The binder covered a largely hydrophobic surface of a PilZ domain-containing protein from an unclassified Polynucleobacter, where several strands and their neighbouring loops displayed leucine, isoleucine, methionine and phenylalanine side chains. The binder was a nanobody (VHH) of 123 residues. All structures and outcomes here were computed, not measured in an assay.

Target sequence: MVKSNPLRKSPTPRDRSPRVKATFPVHAKGGAKGMTQDISATGMFLELDANHKPGSIISFWVELDTPGAKMKLVCEAEVVRVEQADGKIKLGTKIINQELQAITE

Starting nanobody: QVQLVESGGGLVQAGGSLRLSCAASGFTFGELLAGWYRQAPGKEREFVAAIFHPLGSKYYADSVKGRFTISRDNAKNTVYLQMNSLKPEDTAVYYCAVFPPKLRSGSGTKFYWGQGTQVTVSS

A model of the two together, with the target as the first chain:
Amino acid sequence: MVKSNPLRKSPTPRDRSPRVKATFPVHAKGGAKGMTQDISATGMFLELDANHKPGSIISFWVELDTPGAKMKLVCEAEVVRVEQADGKIKLGTKIINQELQAITE
Amino acid sequence: QVQLVESGGGLVQAGGSLRLSCAASGFTFGELLAGWYRQAPGKEREFVAAIFHPLGSKYYADSVKGRFTISRDNAKNTVYLQMNSLKPEDTAVYYCAVFPPKLRSGSGTKFYWGQGTQVTVSS
């Protein structure tokens, strides 16, 4: 126990931003619908009734219906994890591109 | 209990600047979508700016784009509105709002509003 490196600067497994639990409607390119489950600065965990595989790229938008301003968050993301439980498909995604846009009629 | 407290309003000459703050309490950690609205006398409350916290995406009403900047300090759970190049038509009570997650279609949406802060821009 006498040789430790007090200057070690190893990254921790928790360098990323905290994830925030949130459920917003999601619409995928191709028509699949679902909900967000949680969101971080770099990713989203989604429930979506569509089969995807890790490494694939998905395009979707998230509805953000606010008073006087209907908006969508338009996203392109890489699927990094697929989970299946109780007949539901959940996708861990890493956000590649994102843009907040107005929804016009 | 969620509380939102705006500050930073006041009287300023046209062309000047103000920085509004909105401090939130009663949350353990930050809200997802926060925004600024304003209401001039005799008018409906109108949207000014929004920020989607985890990703940092921002959206502005056309009337303020390029002059106003929304930002967020996650450590202080505070949202800001930097207002530059102010015009007399910017005179209004400014309200901060926090929007909880929207459920699927058919669900009511609860919003949390601050008390408002007066901004008066003299010509």
């Amino acid at each position: 126990m006498v040789k430790s490196n007090p200057l070690r600067k190893s990254p921790t497994p928790r360098d990323r931003s905290p994830r925030v639990k949130a459920t917003f409607p999601v619409h995928a390119k191709g028509g699949a619908k679902g909900m967000t489950q949680d969101i971080s600065a770099t990713g989203m965990f989604l429930e979506l009734d569509a089969n995807h595989k890790p490494g694939s790229i998905i395009s979707f938008w998230v509805e953000l219906d606010t008073p006087g301003a209907k908006m969508k968050l338009v996203c392109e993301a890489e699927v990094v994890r697929v989970e299946q439980a109780d007949g539901k498909i959940k996708l861990g995604t890493k956000i590649i591109n994102q843009e907040l846009q107005a929804i016009t009629e | 209990q969620v509380q939102l407290v705006e500050s930073g309003g006041g009287l300023v000459q046209a062309g000047g600047s103000l920085r509004l703050s909105c401090a939130a309490s009663g949350f353990t950690f930050g809200e997802l979508l926060a925004g600024w609205y304003r209401q001039a006398p005799g008018k409906e409350r109108e949207f000014v700016a929004a920020i989607f916290h985890p990703l940092g995406s921002k959206y502005y009403a056309d009337s303020v784009k390029g002059r106003f900047t929304i930002s967020r300090d996650n450590a202080k759970n505070t949202v800001y509105l930097q207002m530059n190049s102010l015009k007399p038509e910017d005179t209004a009570v400014y309200y901060c709002a926090v929007f909880p997650p929207k459920l699927r279609s058919g669900s009511g949406t609860k919003f949390y509003w601050g008390q408002g802060t007066q901004v008066t821009v003299s010509s």

Numbering is sequential along each chain and follows no antibody scheme. At the start, the binder's CDR2 lay over the target's Ile39, Leu73 and Gln98. CDR1 and CDR3 reached the target's Phe24 and its loop around Thr66 and Pro67, while framework residues met the target's Pro67 and Met71. Each step made one or two swaps in the working design, meaning the best design up to that point.

## Step 1: K102P+L103P

With K102P+L103P, binding was expected to stay level with the starting design. Binder position 102 grazed the target's Thr23 and Phe24 as either lysine or proline, and position 103 lost only a faint contact with Thr23. Neither side chain seemed to contribute much in this pose. The swaps were not kept.

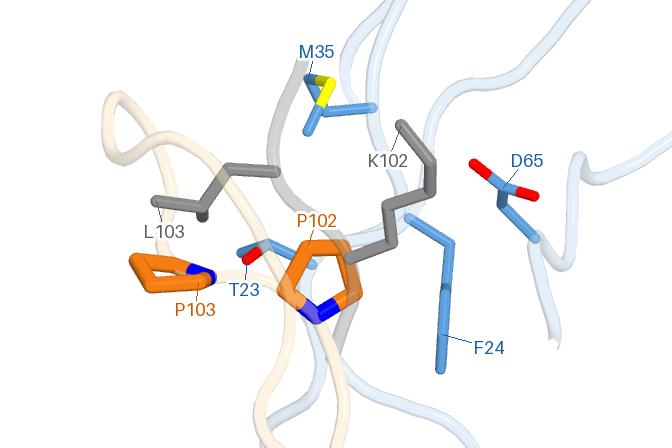
K102P+L103P, with old side chains in gray, new ones in orange and the target's Thr23, Phe24, Met35 and Asp65 in blue. Here and below, any dashes link polar atoms that lie close in one sampled model; the discussion ignores those that don't recur across predictions.

## Step 2: L32M+R104S

All told, the L32M+R104S variant was predicted to bind no differently, and it was set aside. Methionine, another flexible hydrophobic residue, rested against the target's Val20 and Phe24 as the binder's Leu32 had. Binder position 104 made no lasting contact before or after.

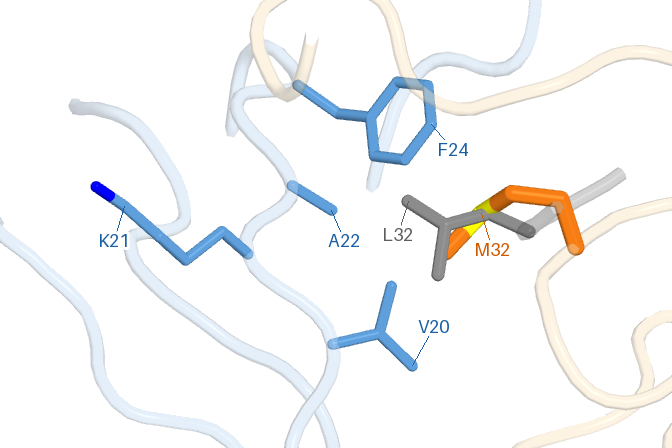
L32M beside the target's Val20, Lys21, Ala22 and Phe24.

## Step 3: L32T+K102V

The L32T+K102V variant performed like the working design in the predictions and was not retained. The binder's shorter Thr32 still reached the target's Phe24 but no longer Val20, while its Val102 merely brushed the target's Thr23. Reaching Val20 from position 32 thus appeared dispensable.

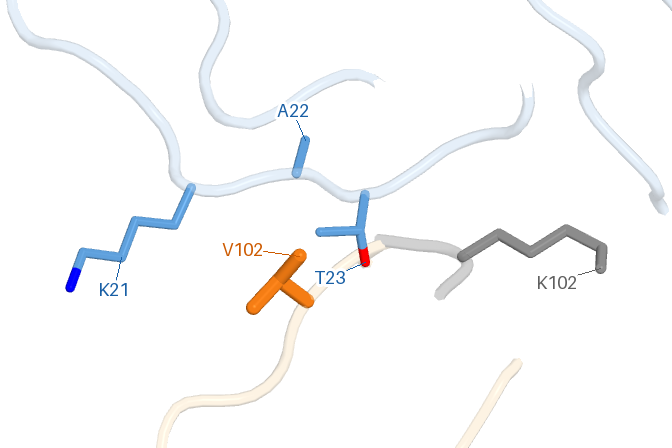
K102V near the target's Lys21, Ala22 and Thr23, with the old binder laid onto the new pose.

## Step 4: G30Y+F111N

G30Y+F111N strengthened predicted binding, and both swaps entered the working design. The binder's Gly30 had skimmed the target's Val20, whereas Tyr30 found no consistent partner at this stage. In CDR3, Asn111 lay against the target's Pro67 just as phenylalanine had. These contacts did not explain the gain, and neither swap could be credited alone.

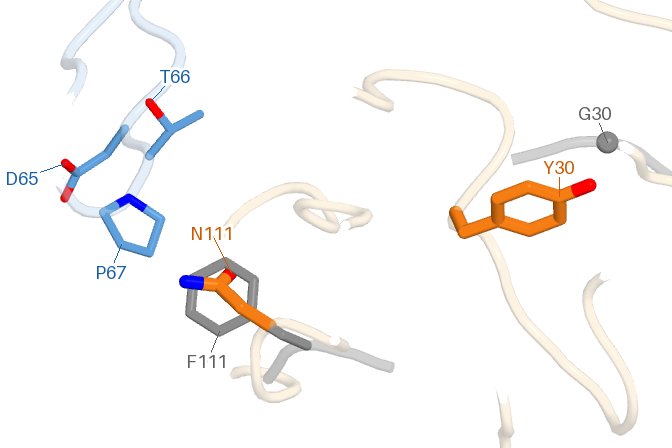
G30Y+F111N with the target's Asp65, Thr66 and Pro67.

## Step 5: P54K+N111D

With P54K+N111D, binding was expected to decrease, and the pair was dropped. The binder's Pro54 had sat against the target's Ile39 and Ser40, while lysine met Ala41 instead. The binder's Asp111 stayed on the target's Pro67, but its Leu32 lost the target's Phe24. Losing proline's compact, rigid ring may have hurt, as may adding a negative charge near the target's Asp65.

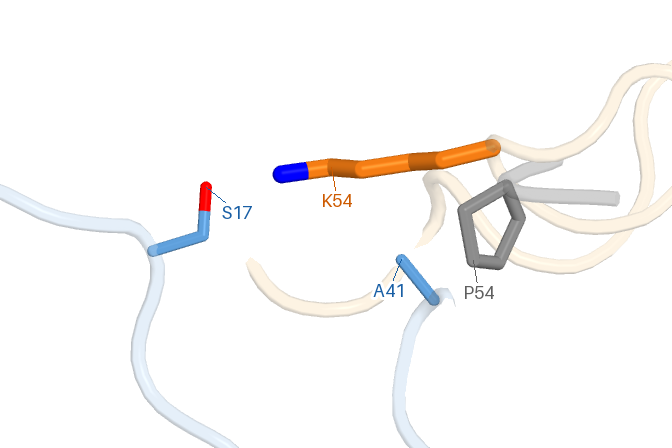
P54K near the target's Ser17 and Ala41, with the old binder laid onto the new pose.

## Step 6: L33Y+F99M

Overall, the L33Y+F99M variant was predicted to bind more strongly, and it became the working design. Binder position 33 moved from the target's Leu64 and Thr66 to Thr66, Pro67 and Met71. Where the binder's Phe99 had covered Thr66 and Pro67, Met99 reached the target's Phe24, Leu64, Asp65 and Thr66. The swaps may have been complementary, with a broad ring covering the loop and a flexible chain taking over Leu64. The binder's Ala97 also gained contact with Pro67, while its Pro101 left Phe24.

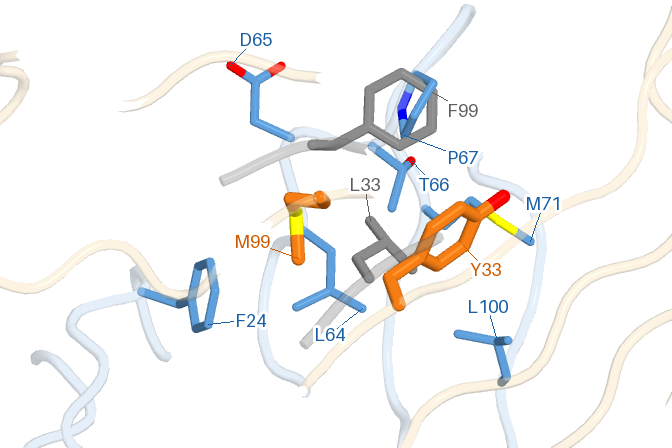
L33Y+F99M among the target's Phe24, Leu64, Asp65, Thr66, Pro67 and Met71.

## Step 7: L55E+M99I

The L55E+M99I variant fell far below the working design in predicted binding and was discarded. The binder's Leu55 had nestled among the target's Ile39, Ala41, Leu73, Ile95 and Gln98, with a backbone hydrogen bond to Gln98. Glutamate held none of these, probably because burying a charge there is costly. The binder's Ile99 kept only the target's Thr66, and the pose shifted, with Tyr33 of CDR1 leaving the target's Pro67 and Met71.

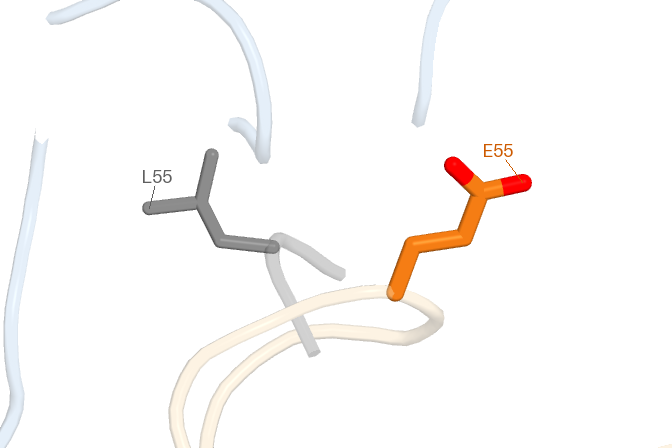
L55E, with the old binder laid onto the new pose and no target residue close enough to draw.

## Step 8: Y33N

Y33N greatly weakened predicted binding, so tyrosine stayed. The binder's Tyr33 had spanned the target's Thr66, Pro67 and Met71, and with asparagine the binder could not be placed reliably. A small polar amide presumably could not replace that broad nonpolar surface.

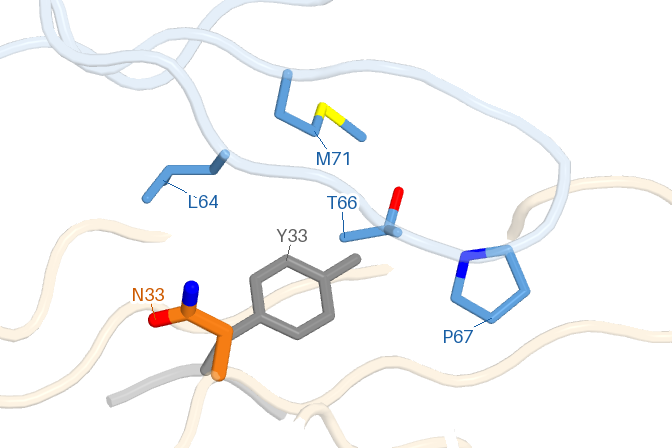
Y33N with the target's Leu64, Thr66, Pro67 and Met71.

## Step 9: A50L+P54R

With A50L+P54R, binding was expected to drop sharply, and neither swap was kept. The binder's Ala50 had lightly touched the target's Met71 and Leu100, and its Pro54 had lain against the target's Ile39, Ser40 and Ala41. The variant had no dependable pose. Both swaps added bulk, so crowding was a plausible but unconfirmed cause.

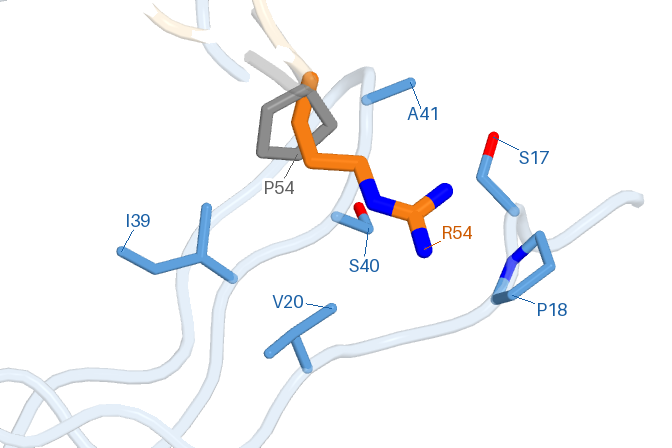
P54R with the target's Pro18, Val20, Ile39, Ser40 and Ala41.

## Step 10: L32R+F52N

All told, the L32R+F52N variant was predicted to bind far more weakly, and it was rejected. The binder's Leu32 had covered the target's Val20 and Phe24, and its Phe52 the target's Ile39, Leu64, Leu73 and Leu100. No trustworthy arrangement emerged afterwards, possibly because both hydrophobic patches were now offered polar partners.

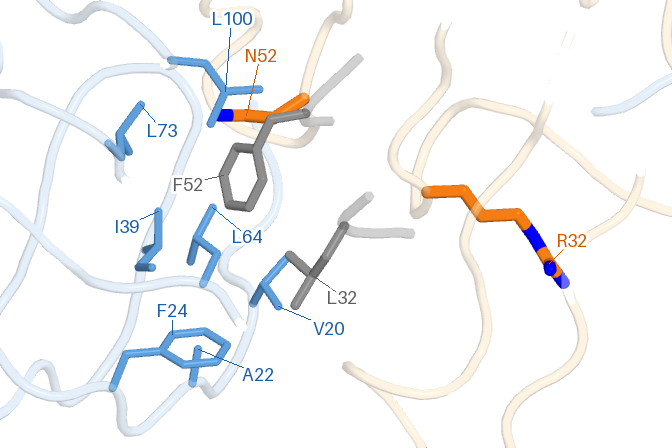
L32R+F52N with the target's Val20, Phe24, Ile39, Leu64, Leu73 and Leu100.

## Step 11: F52H

The F52H variant underperformed the working design by a wide margin in the predictions, so the binder kept Phe52. Histidine retained the target's Leu73 and Leu100 but lost Ile39 and Leu64. This lone swap suggested that a smaller, more polar ring could not bridge the aliphatic cluster.

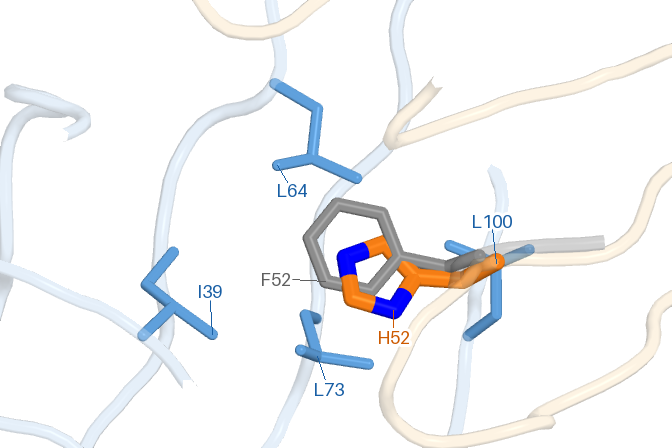
F52H among the target's Ile39, Leu64, Leu73 and Leu100.

## Step 12: L55I

L55I left predicted binding about unchanged and was not adopted. The binder's Ile55 kept the target's Ile39, Ala41, Ile95 and Gln98, giving up Leu73 and the backbone hydrogen bond to Gln98. The pocket appeared to tolerate a different shape of similar size and hydrophobicity.

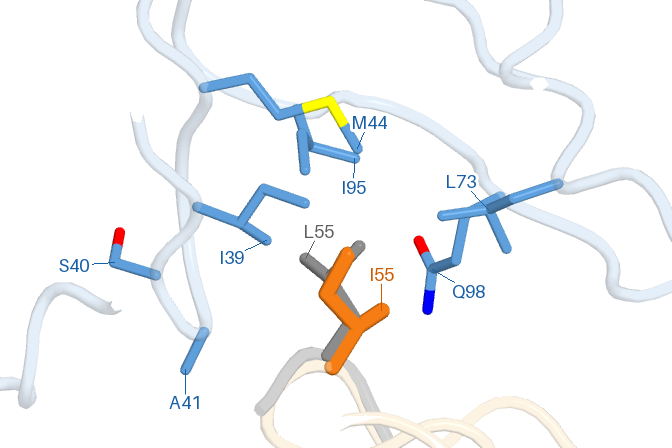
L55I among the target's Ile39, Ala41, Leu73, Ile95 and Gln98.

## Step 13: Y30F+Y33E

With Y30F+Y33E, binding was expected to fall steeply, and the working design stood. Binder position 30 had no stable contact with either ring. The binder's Glu33 only skimmed the target's Leu64, Asp65 and Thr66, giving up tyrosine's hold on Pro67 and Met71, while its Met99 lost the target's Phe24 and gained Pro67. A carboxylate near acidic Asp65 was the likelier cause, though it was not tested alone.

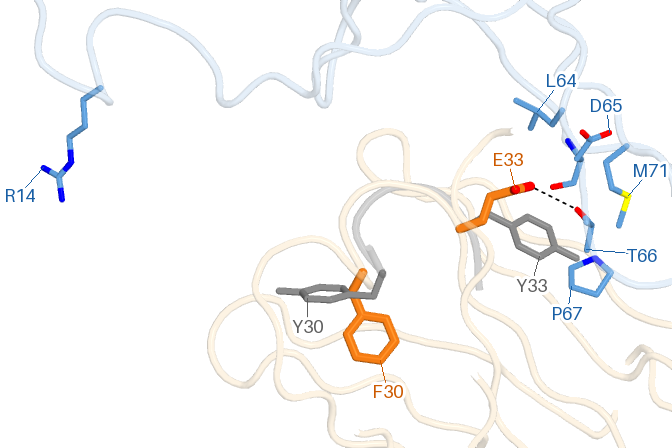
Y30F+Y33E with the target's Arg14, Leu64, Asp65, Thr66, Pro67 and Met71.

## Step 14: L55F

The L55F variant was predicted to bind more strongly and was carried forward. The binder's Phe55 kept the target's Ile39, Ala41, Leu73, Ile95 and Gln98 and also reached Met44. The larger ring probably filled the pocket more completely, outweighing the loss of the backbone hydrogen bond to Gln98 and of the contact between binder Pro54 and target Ser40.

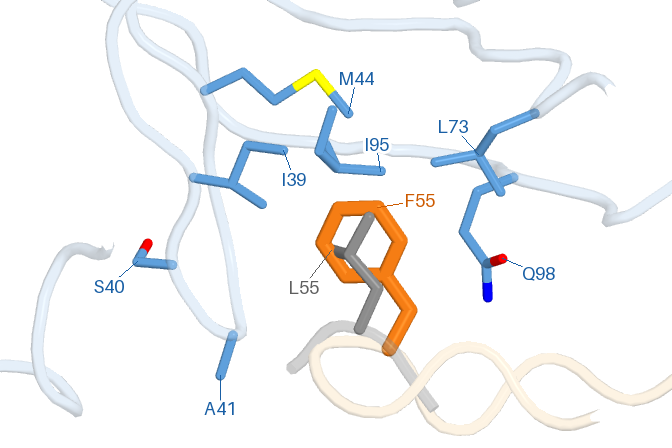
L55F among the target's Ile39, Ala41, Met44, Leu73, Ile95 and Gln98.

## Step 15: Y33H+F55N

The Y33H+F55N variant trailed far behind the working design in computed binding and was dropped. It replaced both the binder's Tyr33, on the target's Pro67 loop, and its Phe55, in the pocket by the target's Met44, and no reliable pose remained. Smaller, more polar residues likely suited these sites poorly, but their shares of the loss could not be separated.

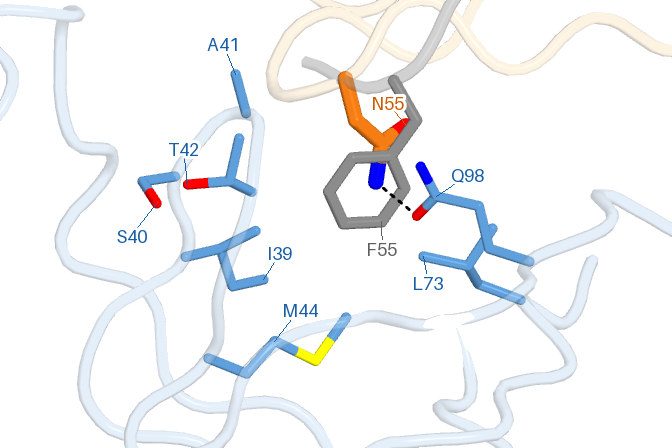
F55N with the target's Ile39, Ala41, Met44, Leu73 and Gln98.

## Step 16: S57I

S57I severely weakened modelled binding, so serine remained. The binder's Ser57 had hydrogen-bonded to the target's Gln98, whereas isoleucine leaned on Gln98, Glu99 and Leu100 without that bond. The binder's Phe52 and Tyr59 also lost the target's Leu100 and Gln101, respectively. The branched side chain seemed both to remove a useful hydroxyl and to disturb its neighbours.

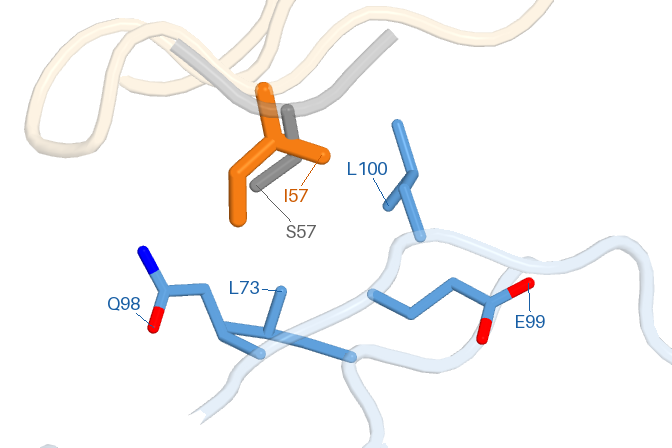
S57I beside the target's Leu73, Gln98, Glu99 and Leu100.

## Step 17: F55L+Y59Q

With F55L+Y59Q, binding was expected to decrease, and the pair was not kept. The binder's Leu55 regained its backbone hydrogen bond to the target's Gln98 but lacked phenylalanine's contacts with Ala41, Met44 and Leu73. The binder's Tyr59 had stretched across the target's Met71, Leu100, Gln101 and Ala102, while glutamine held only Leu100, bonding to its backbone. Undoing step 14 probably contributed, leaving the cost of Y59Q uncertain.

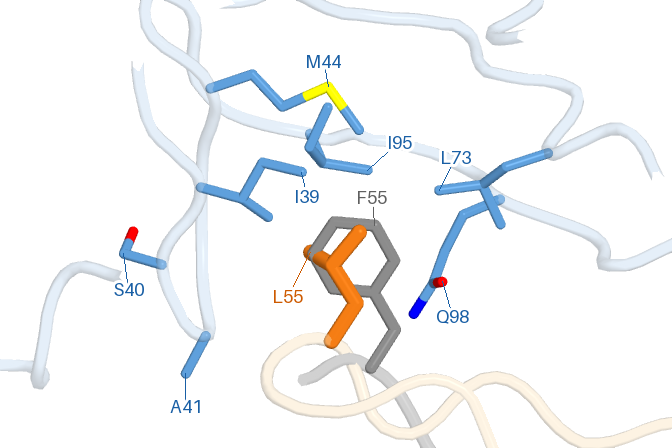
F55L among the target's Ile39, Ala41, Met44, Leu73, Ile95 and Gln98.

## Step 18: P101D

On balance, the P101D variant was predicted to bind no differently, and proline stayed. Either residue at binder position 101 rested on the target's Val20. The framework gained contacts with the target's Gly68 and Ala69, while CDR3 lost contact with the target's Leu64 and a backbone hydrogen bond to Thr23. These changes may have offset each other.

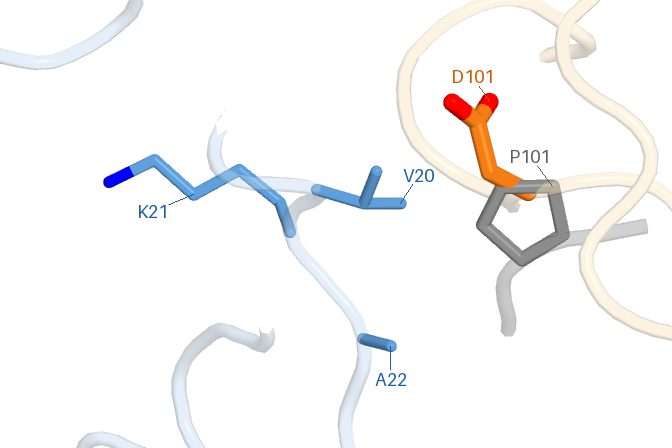
P101D beside the target's Val20, Lys21 and Ala22.

## Step 19: S105G

The S105G variant outperformed the working design in predicted binding and replaced it. The binder's Ser105 had only brushed the target's Thr23 and Met35, and glycine made no persistent contact. Nearby, the binder's Lys102 gained a hydrogen bond to the backbone of the target's Asp65, while in CDR1 Leu32 left the target's Val20. The benefit was probably indirect, with glycine's backbone freedom letting CDR3 settle differently.

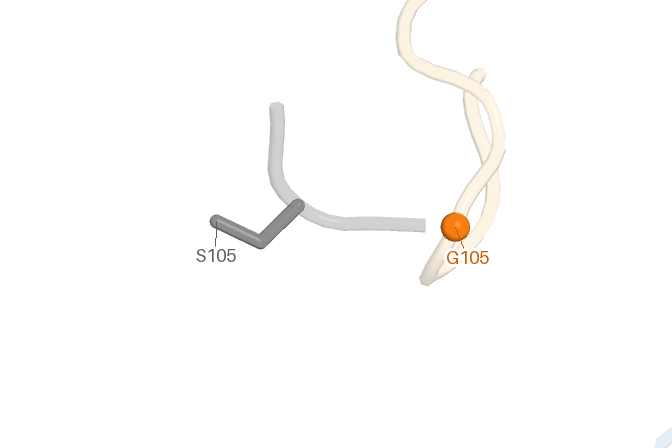
S105G, with the old binder laid onto the new pose and no target residue close enough to draw.

## The resulting design

The best design overall carried G30Y+L33Y+L55F+F99M+S105G+F111N. It was predicted to bind far better than the start, with a confidently modelled interface. In that complex, the binder's Tyr30 lay against the target's Pro18 and Val20, and its Lys102 formed a salt bridge with the target's Asp65.

Final sequence: QVQLVESGGGLVQAGGSLRLSCAASGFTFYELYAGWYRQAPGKEREFVAAIFHPFGSKYYADSVKGRFTISRDNAKNTVYLQMNSLKPEDTAVYYCAVMPPKLRGGSGTKNYWGQGTQVTVSS

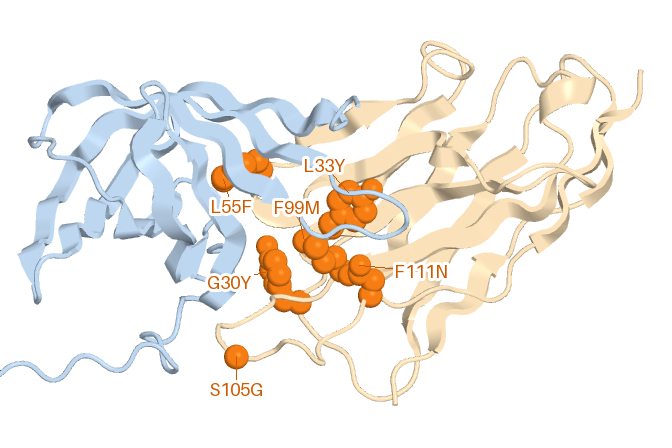
The whole final complex, with the target in pale blue, the binder in pale orange and side chains that differ from the start as orange spheres.

## What the target wants from a binder

The predictions favored a hydrophobic core in the binder's CDR2, with Phe52 across the target's Ile39, Leu64, Leu73 and Leu100, and Phe55 reaching the target's Met44. Leucine and isoleucine were workable at position 55, but phenylalanine did better. Beside this core, they favored the small Ser57 bonding to the target's Gln98 and, on evidence from paired swaps only, keeping the binder's Pro54 and Tyr59.

Along the target's Pro67 loop, they favored the binder's Tyr33 together with Met99, and further along CDR3 a flexible Gly105. The binder's Tyr30 and Asn111 helped as a pair, for unclear reasons, while its positions 101 to 104 tolerated the swaps tried.

The predictions argued against smaller polar residues at binder positions 33 and 52, and against a branched hydrophobic residue at 57. Paired swaps also cautioned against an acid at 33, polar or charged residues at 55, and long basic residues at 54.